Side-chain swaps in a minibinder against a bacterial nucleotidyltransferase domain

Target, a polymerase beta nucleotidyltransferase domain-containing protein: MPARLNSLICRLAELPYVDKIILFGSRARGDAQPRSDIDLAVFAPGATSQQWVQLVDLVQEAPTLLAIDLIWYEEAGEELKTKIRQEGKVLYDRSESGAESRKS

Starting binder, 68 residues: SRRERLARRLTGEATYLIRNGTIPELLAGMNALKREAKNYDVGEEIWITILALHDALLAEVRRQKAAQ

Folding the sequences together gives this model.
């Protein structure tokens, strides 16, 4: 994971309505080129539209030249949700960040 | 070269924005830098230059926000 992405993930994780952040697409599959886009899915089922705009604004301040394709998971179509579930890598999960997680 | 002219233009525009820009204008400049880096398939040296300009614009955004 690019070091510059870590600071963005940490800032997004501070938002209390963000449950999980998933990397998907070519970077999650391992076939990305150095300048490939960053595909992020954010799980935020309790977020309002105004809160989502706040999140989008934070992403605009990311310290990277790479394009970030940002997906609100709960608003995505089922085909995209399936892709995210199948190939995604968890970058942040609120259920695991401050307490012992349940592992399966 | 065309890439050198691009780097000089973007440097001048970024310098102008740092001296004169509002937060919305600085953010728009950052997005423009991202678009230019993607559209031109720039070499590594020019990519590093554009990234430095993007970092400088972001630093100014943060300086202005802290001054509010």

The site comprised the target's loop from Ala62 to Ala67, loop residues Arg35 and Asp37, and helical residues Arg4, Arg11, Asp57, Gln60 and Glu61. The binder met it with its second and third helices and the loop between them. All structures and binding effects were computed, and none was measured experimentally.

Each variant was built on the best design so far, the incumbent, and compared with it. Swaps always refer to binder residues.

1. Lys34Asn + Glu44Leu was predicted to bind far worse than the starting design, and no reliable complex emerged. In helix 2, Lys34 had rested against target Leu65 and hydrogen-bonded to the backbone of target Leu66; in helix 3, Glu44 had formed a salt bridge with target Arg35. Asparagine offers less nonpolar surface than lysine and leucine has no charge, but the two effects could not be separated.

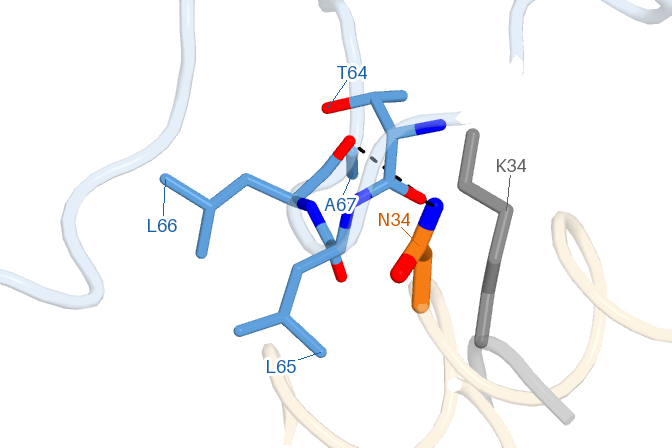
Lys34Asn beside target Thr64 to Ala67, with the old side chain in gray, the new one in orange and target residues in blue. These views use one predicted model apiece and draw its polar contacts as dashes; the text counts only contacts that most of the models share.

2. Thr15Ile + Trp47Tyr was predicted to bind more weakly. Position 15, in helix 1, made no lasting target contact with either side chain. Trp47, in helix 3, had spanned target Arg35, Leu65 and Leu66, whereas the smaller tyrosine reached only the first two. Binder Ala37 gained packing against target Leu65, which apparently did not make up for the lost ring surface.

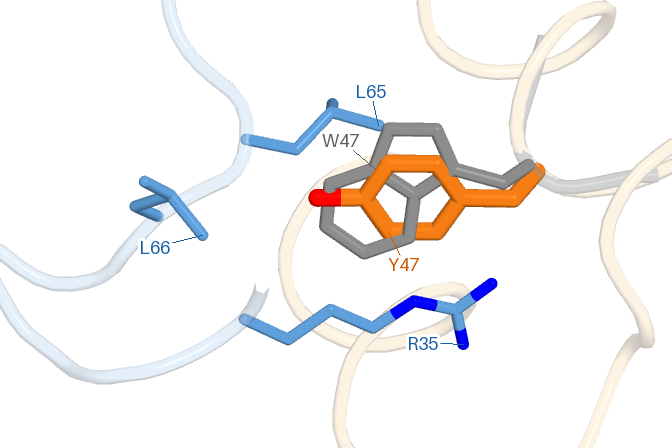
Trp47Tyr with target Arg35, Leu65 and Leu66.

3. For Lys34Tyr + Leu58Asn, predicted binding was much weaker, with no dependable placement on the target. A bulky ring replaced the flexible lysine beside target Leu65, and a short polar group replaced the helix 3 leucine that had covered target Glu61 and Pro63. Crowding at the first position or lost hydrophobic contact at the second could have been responsible.

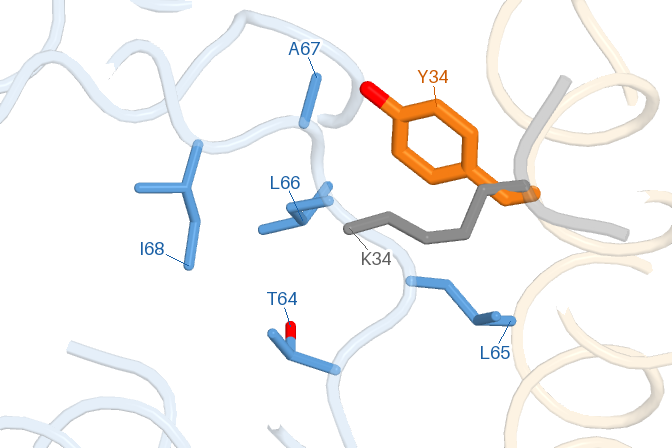
Lys34Tyr with target residues Thr64 to Ile68.

4. Val42Tyr + Asp55Tyr was predicted to bind far more weakly, and its position on the target was uncertain. Val42, in the binder's loop, had made a backbone hydrogen bond to target Arg35, and Asp55, in helix 3, a salt bridge with target Arg4. Tyrosine cannot supply that negative charge, and its bulk may also have disturbed the loop.

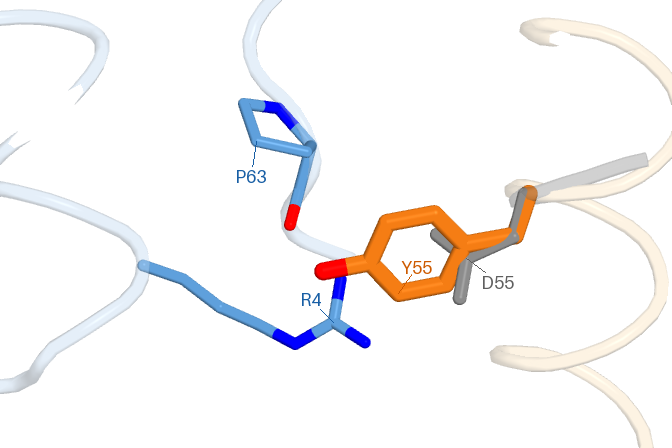
Asp55Tyr near target Arg4 and Pro63, with the variant superposed on the earlier design's pose.

5. Ala37Ser + Leu51Ile gave much worse predicted binding and no trustworthy complex. Ala37, in helix 2, had only grazed target Leu65, while Leu51, in helix 3, had packed against target Arg4 and Leu65. Serine brings a hydroxyl to a nonpolar spot, and isoleucine branches close to the helix backbone, but the contacts did not explain so large a loss.

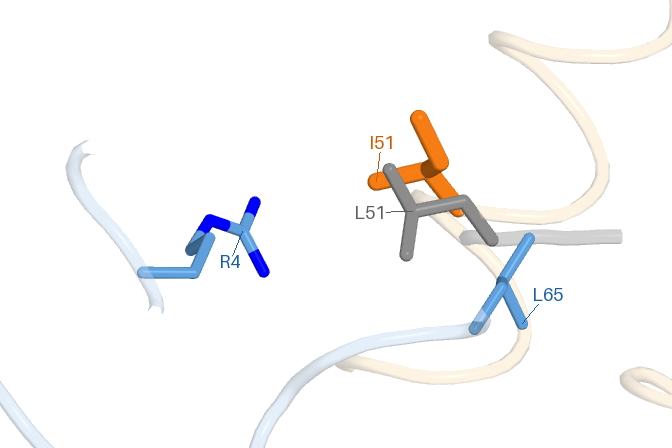
Leu51Ile with target Arg4 and Leu65.

6. His54Arg + Asp55Gln was predicted to bind far worse, with no convincing bound arrangement. His54, in helix 3, had lain against target Pro63 and Leu65. The swaps replaced its compact ring with a long cation and removed the neighboring acid that paired with target Arg4. Both made the binder more positive near that arginine, a plausible source of the loss.

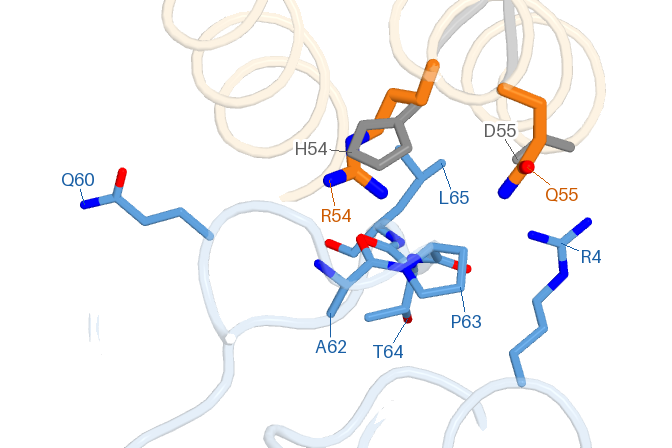
His54Arg + Asp55Gln, superposed on the earlier design's pose, with target Arg4, Gln60 and Ala62 to Leu65.

7. Leu27Lys + Leu51Gln was predicted to bind more tightly and became the incumbent. Leu27, in helix 2, had scarcely reached target Glu61; the lysine packed against it and formed salt bridges with both target Asp57 and Glu61. Gln51 kept the leucine's contacts with target Arg4 and Leu65. Charge pairing at this acidic patch was the likeliest benefit, although neither swap was tested alone.

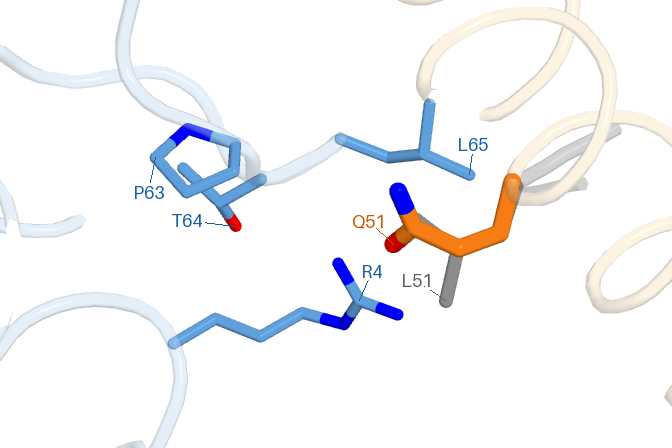
Leu51Gln with target Arg4, Pro63, Thr64 and Leu65.

8. Glu44Leu + Arg62Met left predicted binding about the same, and the incumbent was kept. Leu44 gave up the salt bridge and only brushed target Arg35. In helix 3, Met62 removed a positive charge near target Arg11 and packed against target Glu61. A loss and a gain may have cancelled, or both may have been minor. This tolerance of Leu44 pointed toward Asn34 as the larger problem in variant 1.

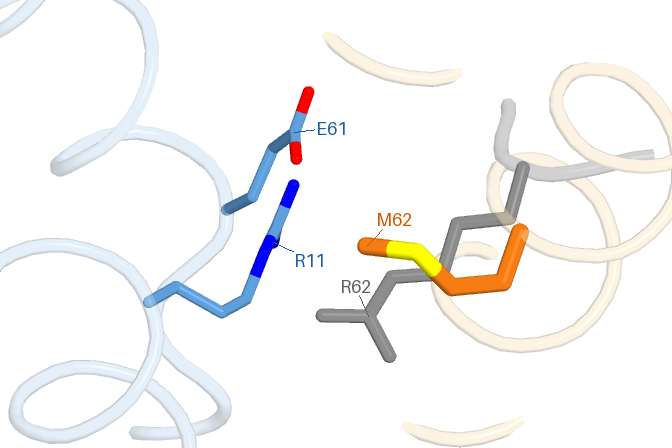
Arg62Met with target Arg11 and Glu61.

9. With Trp47Tyr + Gln51Met, the binder was predicted to bind worse. Tyr47 again kept target Arg35 and Leu65 but missed Leu66, and Met51 kept target Leu65 but lost Arg4. The resemblance to variant 2 suggested that tryptophan's larger ring mattered, though the methionine may have added to the cost.

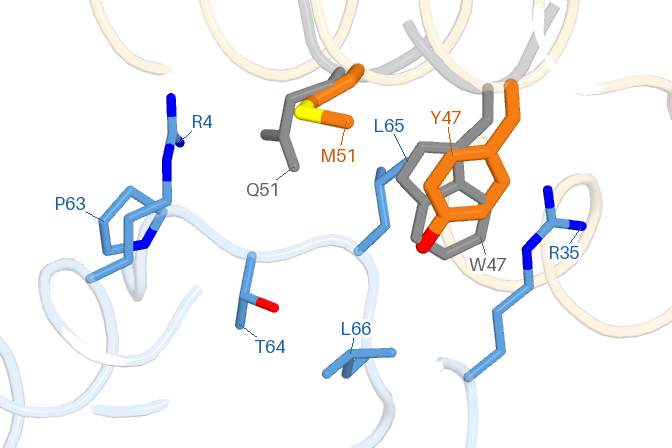
Trp47Tyr + Gln51Met with target Arg4, Arg35 and Pro63 to Leu66.

10. Leu33Met + Lys34Val was predicted to bind better, and both swaps were carried forward. Met33, in helix 2, lightly touched target Leu65, where leucine had made no steady contact. Val34 gave up the hydrogen bond to target Leu66 but packed against target Leu65 and Ala67. Elsewhere, binder Gln51 gained a hydrogen bond to the backbone of target Leu65, and binder His54 gained packing on target Thr64 and a hydrogen bond to its backbone. A compact nonpolar residue at 34 may have let the target loop settle more closely, and the lysine's hydrogen bond appeared dispensable.

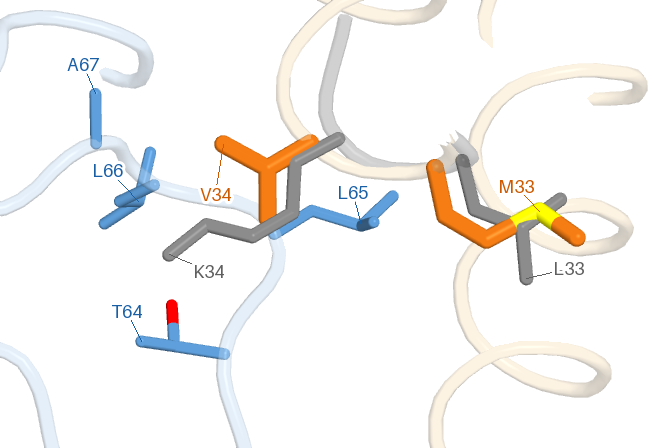
Lys34Val + Leu33Met with target Thr64 to Ala67.

11. Lys27Val + Val42Trp was predicted to bind much more weakly, and no reliable complex was obtained. In the incumbent, Lys27 had bridged target Asp57 and Glu61, hydrogen-bonded to the Asp57 backbone and packed against target Gln60 and Glu61. Valine lacks both the reach and the charge for this. As in variant 4, an aromatic ring also entered the binder's loop, so either swap could have contributed.

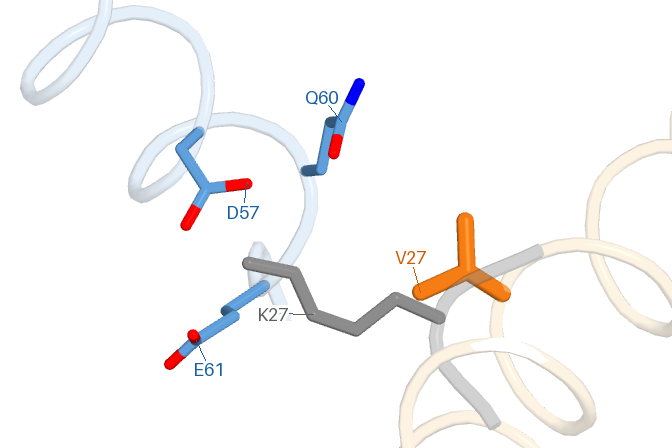
Lys27Val near target Asp57, Gln60 and Glu61, with the variant superposed on the earlier design's pose.

12. Trp47Tyr + Gln51Met, applied to the newer incumbent, was predicted to bind far worse. Contacts with target Leu66 and Arg4 were lost as before, and methionine could not keep Gln51's hydrogen bond to the backbone of target Leu65. Binder Val42 also lost its backbone bond to target Arg35, although binder Ala37 gained packing on target Leu65. The lost hydrogen bonds may explain why the same swaps cost more here.

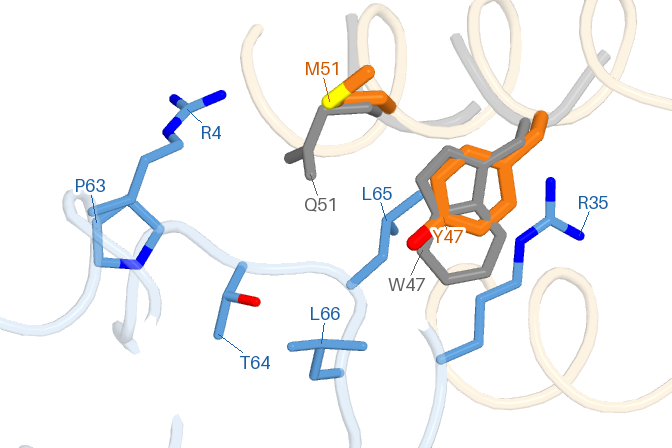
Trp47Tyr + Gln51Met beside target Arg4, Arg35 and Pro63 to Leu66.

13. Predicted binding fell sharply with Lys27Arg + Lys65Glu, which had no well-supported placement. Arginine preserved the charge facing target Asp57 and Glu61, though with a broader tip. Lys65, in helix 3, had formed a salt bridge with target Glu61, so glutamate would set two acids together. Repulsion was the simpler explanation, but a poor fit of arginine was not excluded.

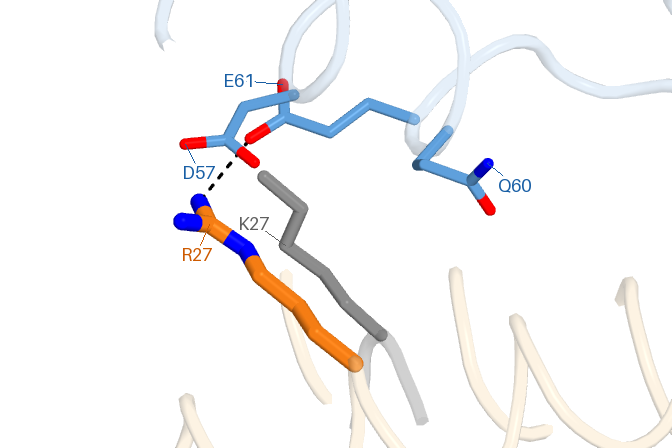
Lys27Arg with target Asp57, Gln60 and Glu61.

14. Ala37Ser + Arg62Pro was predicted to bind much worse and yielded no credible complex. Proline removed the like charge near target Arg11, as methionine had, but it lacks a backbone amide hydrogen and probably disrupted helix 3. Serine at 37, beside target Leu65, had also accompanied the large loss in variant 5 and remained suspect.

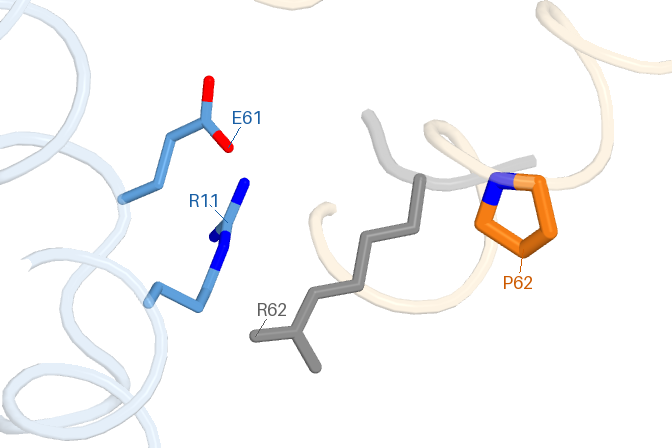
Arg62Pro near target Arg11 and Glu61, with the variant superposed on the earlier design's pose.

15. Arg8Ala + Val42Leu was predicted to bind more tightly and replaced the incumbent. Position 8, in helix 1, had no steady target contact before or after. Leu42 retained the backbone hydrogen bond to target Arg35, and binder Ala37 now packed against target Leu65. Leucine may have seated the binder's loop better, but these small contact changes did not establish which swap helped.

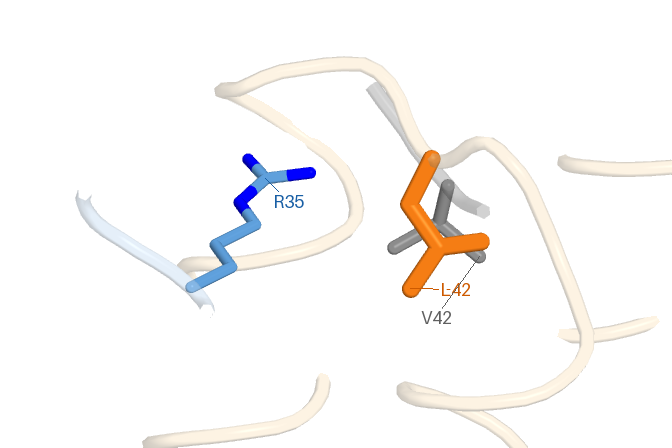
Val42Leu with target Arg35.

16. Glu44Lys + Ile50Leu was predicted to bind more weakly. Lys44 made no lasting contact where glutamate had paired with target Arg35. Leu50, in helix 3, packed against target Leu65 as isoleucine had, but binder Gln51 lost its hydrogen bond to that residue's backbone. Reversing the charge at 44 may have cost more than removing it, or the new shape at 50 may have shifted its neighbor.

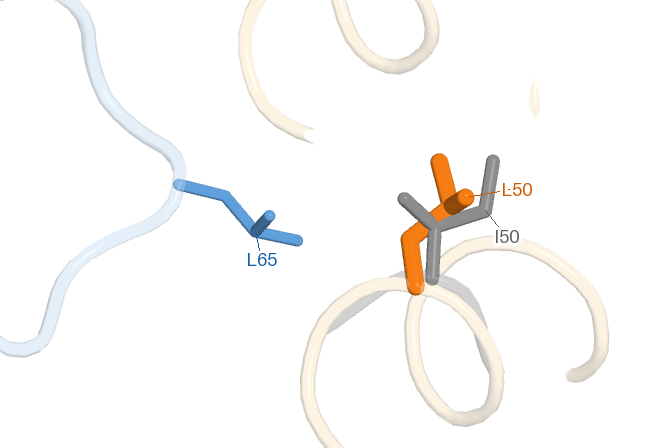
Ile50Leu with target Leu65.

17. For Ala37Val + Leu42Lys, the prediction was far weaker binding. Val37 still packed against target Leu65, but Lys42 lost the backbone bond to target Arg35. Binder Lys38 took over that bond while losing its salt bridge with target Asp37, and binder Trp47 lost target Arg35 and Leu66. Binder Val61 gained contact with target Glu61. The pattern suggested a shifted interface, caused by extra bulk at 37, a cation near the arginine, or both.

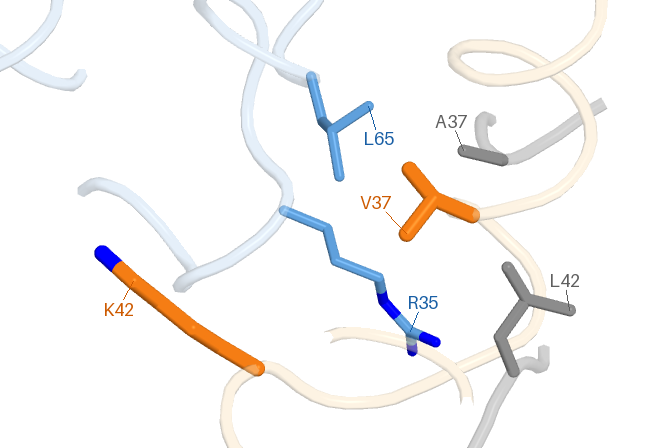
Ala37Val + Leu42Lys with target Arg35 and Leu65.

18. Arg3Asp + Met33Leu was predicted to bind about as well as the incumbent and was not adopted. Position 3, in helix 1, made no steady target contact with either charge, and Leu33 grazed target Leu65 just as methionine had. Restoring leucine at no evident cost suggested that Val34 had supplied most of the gain in variant 10.

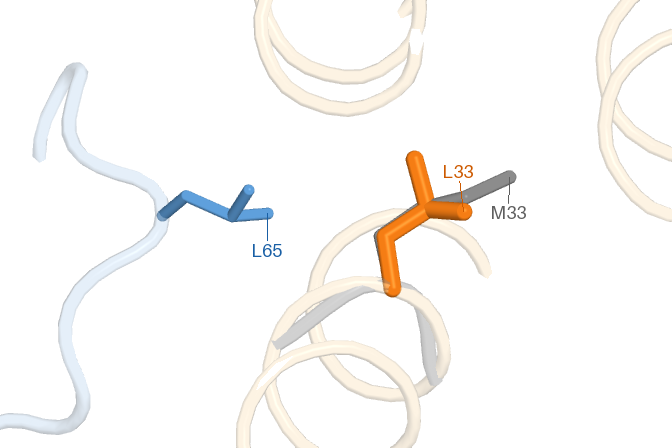
Met33Leu with target Leu65.

The best design overall was variant 15, which carried Arg8Ala + Leu27Lys + Leu33Met + Lys34Val + Val42Leu + Leu51Gln. It was predicted to bind far better than the starting design, with a confidently modelled interface.

Final binder: SRRERLAARLTGEATYLIRNGTIPELKAGMNAMVREAKNYDLGEEIWITIQALHDALLAEVRRQKAAQ

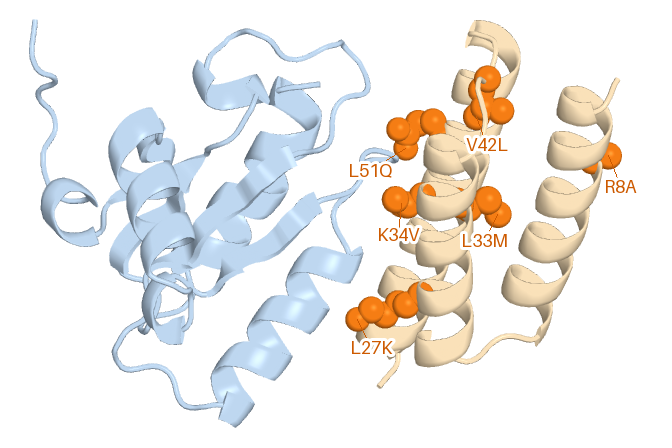
The whole final complex, with the target in pale blue, the binder in pale orange and side chains that differ from the start as orange spheres.

The predictions favored a close, largely nonpolar enclosure of target Leu65: compact valine at binder position 34, alanine at 37, isoleucine at 50 and tryptophan at 47, whose ring also reached target Arg35 and Leu66. Binder Gln51 and His54 combined packing with hydrogen bonds to the same loop's backbone, while Leu58 covered target Pro63 and Glu61. At binder position 42, aliphatic residues accompanied the backbone bond to target Arg35, with leucine in the best design.

Around this core, the predictions favored complementary charges: binder Lys27 against target Asp57 and Glu61, Lys65 against target Glu61, Asp55 against target Arg4, and Lys38 against target Asp37. The salt bridge from binder Glu44 to target Arg35 appeared less essential, and binder positions 3 and 33 seemed tolerant.

The predictions argued against tyrosine at binder position 47, asparagine or tyrosine at 34, serine or valine at 37, aromatics or lysine at 42, and proline within helix 3. They also disfavored losing the acid at 55 or reversing the charge at 44 or 65. Because every variant carried two swaps, these single-position preferences remained inferences.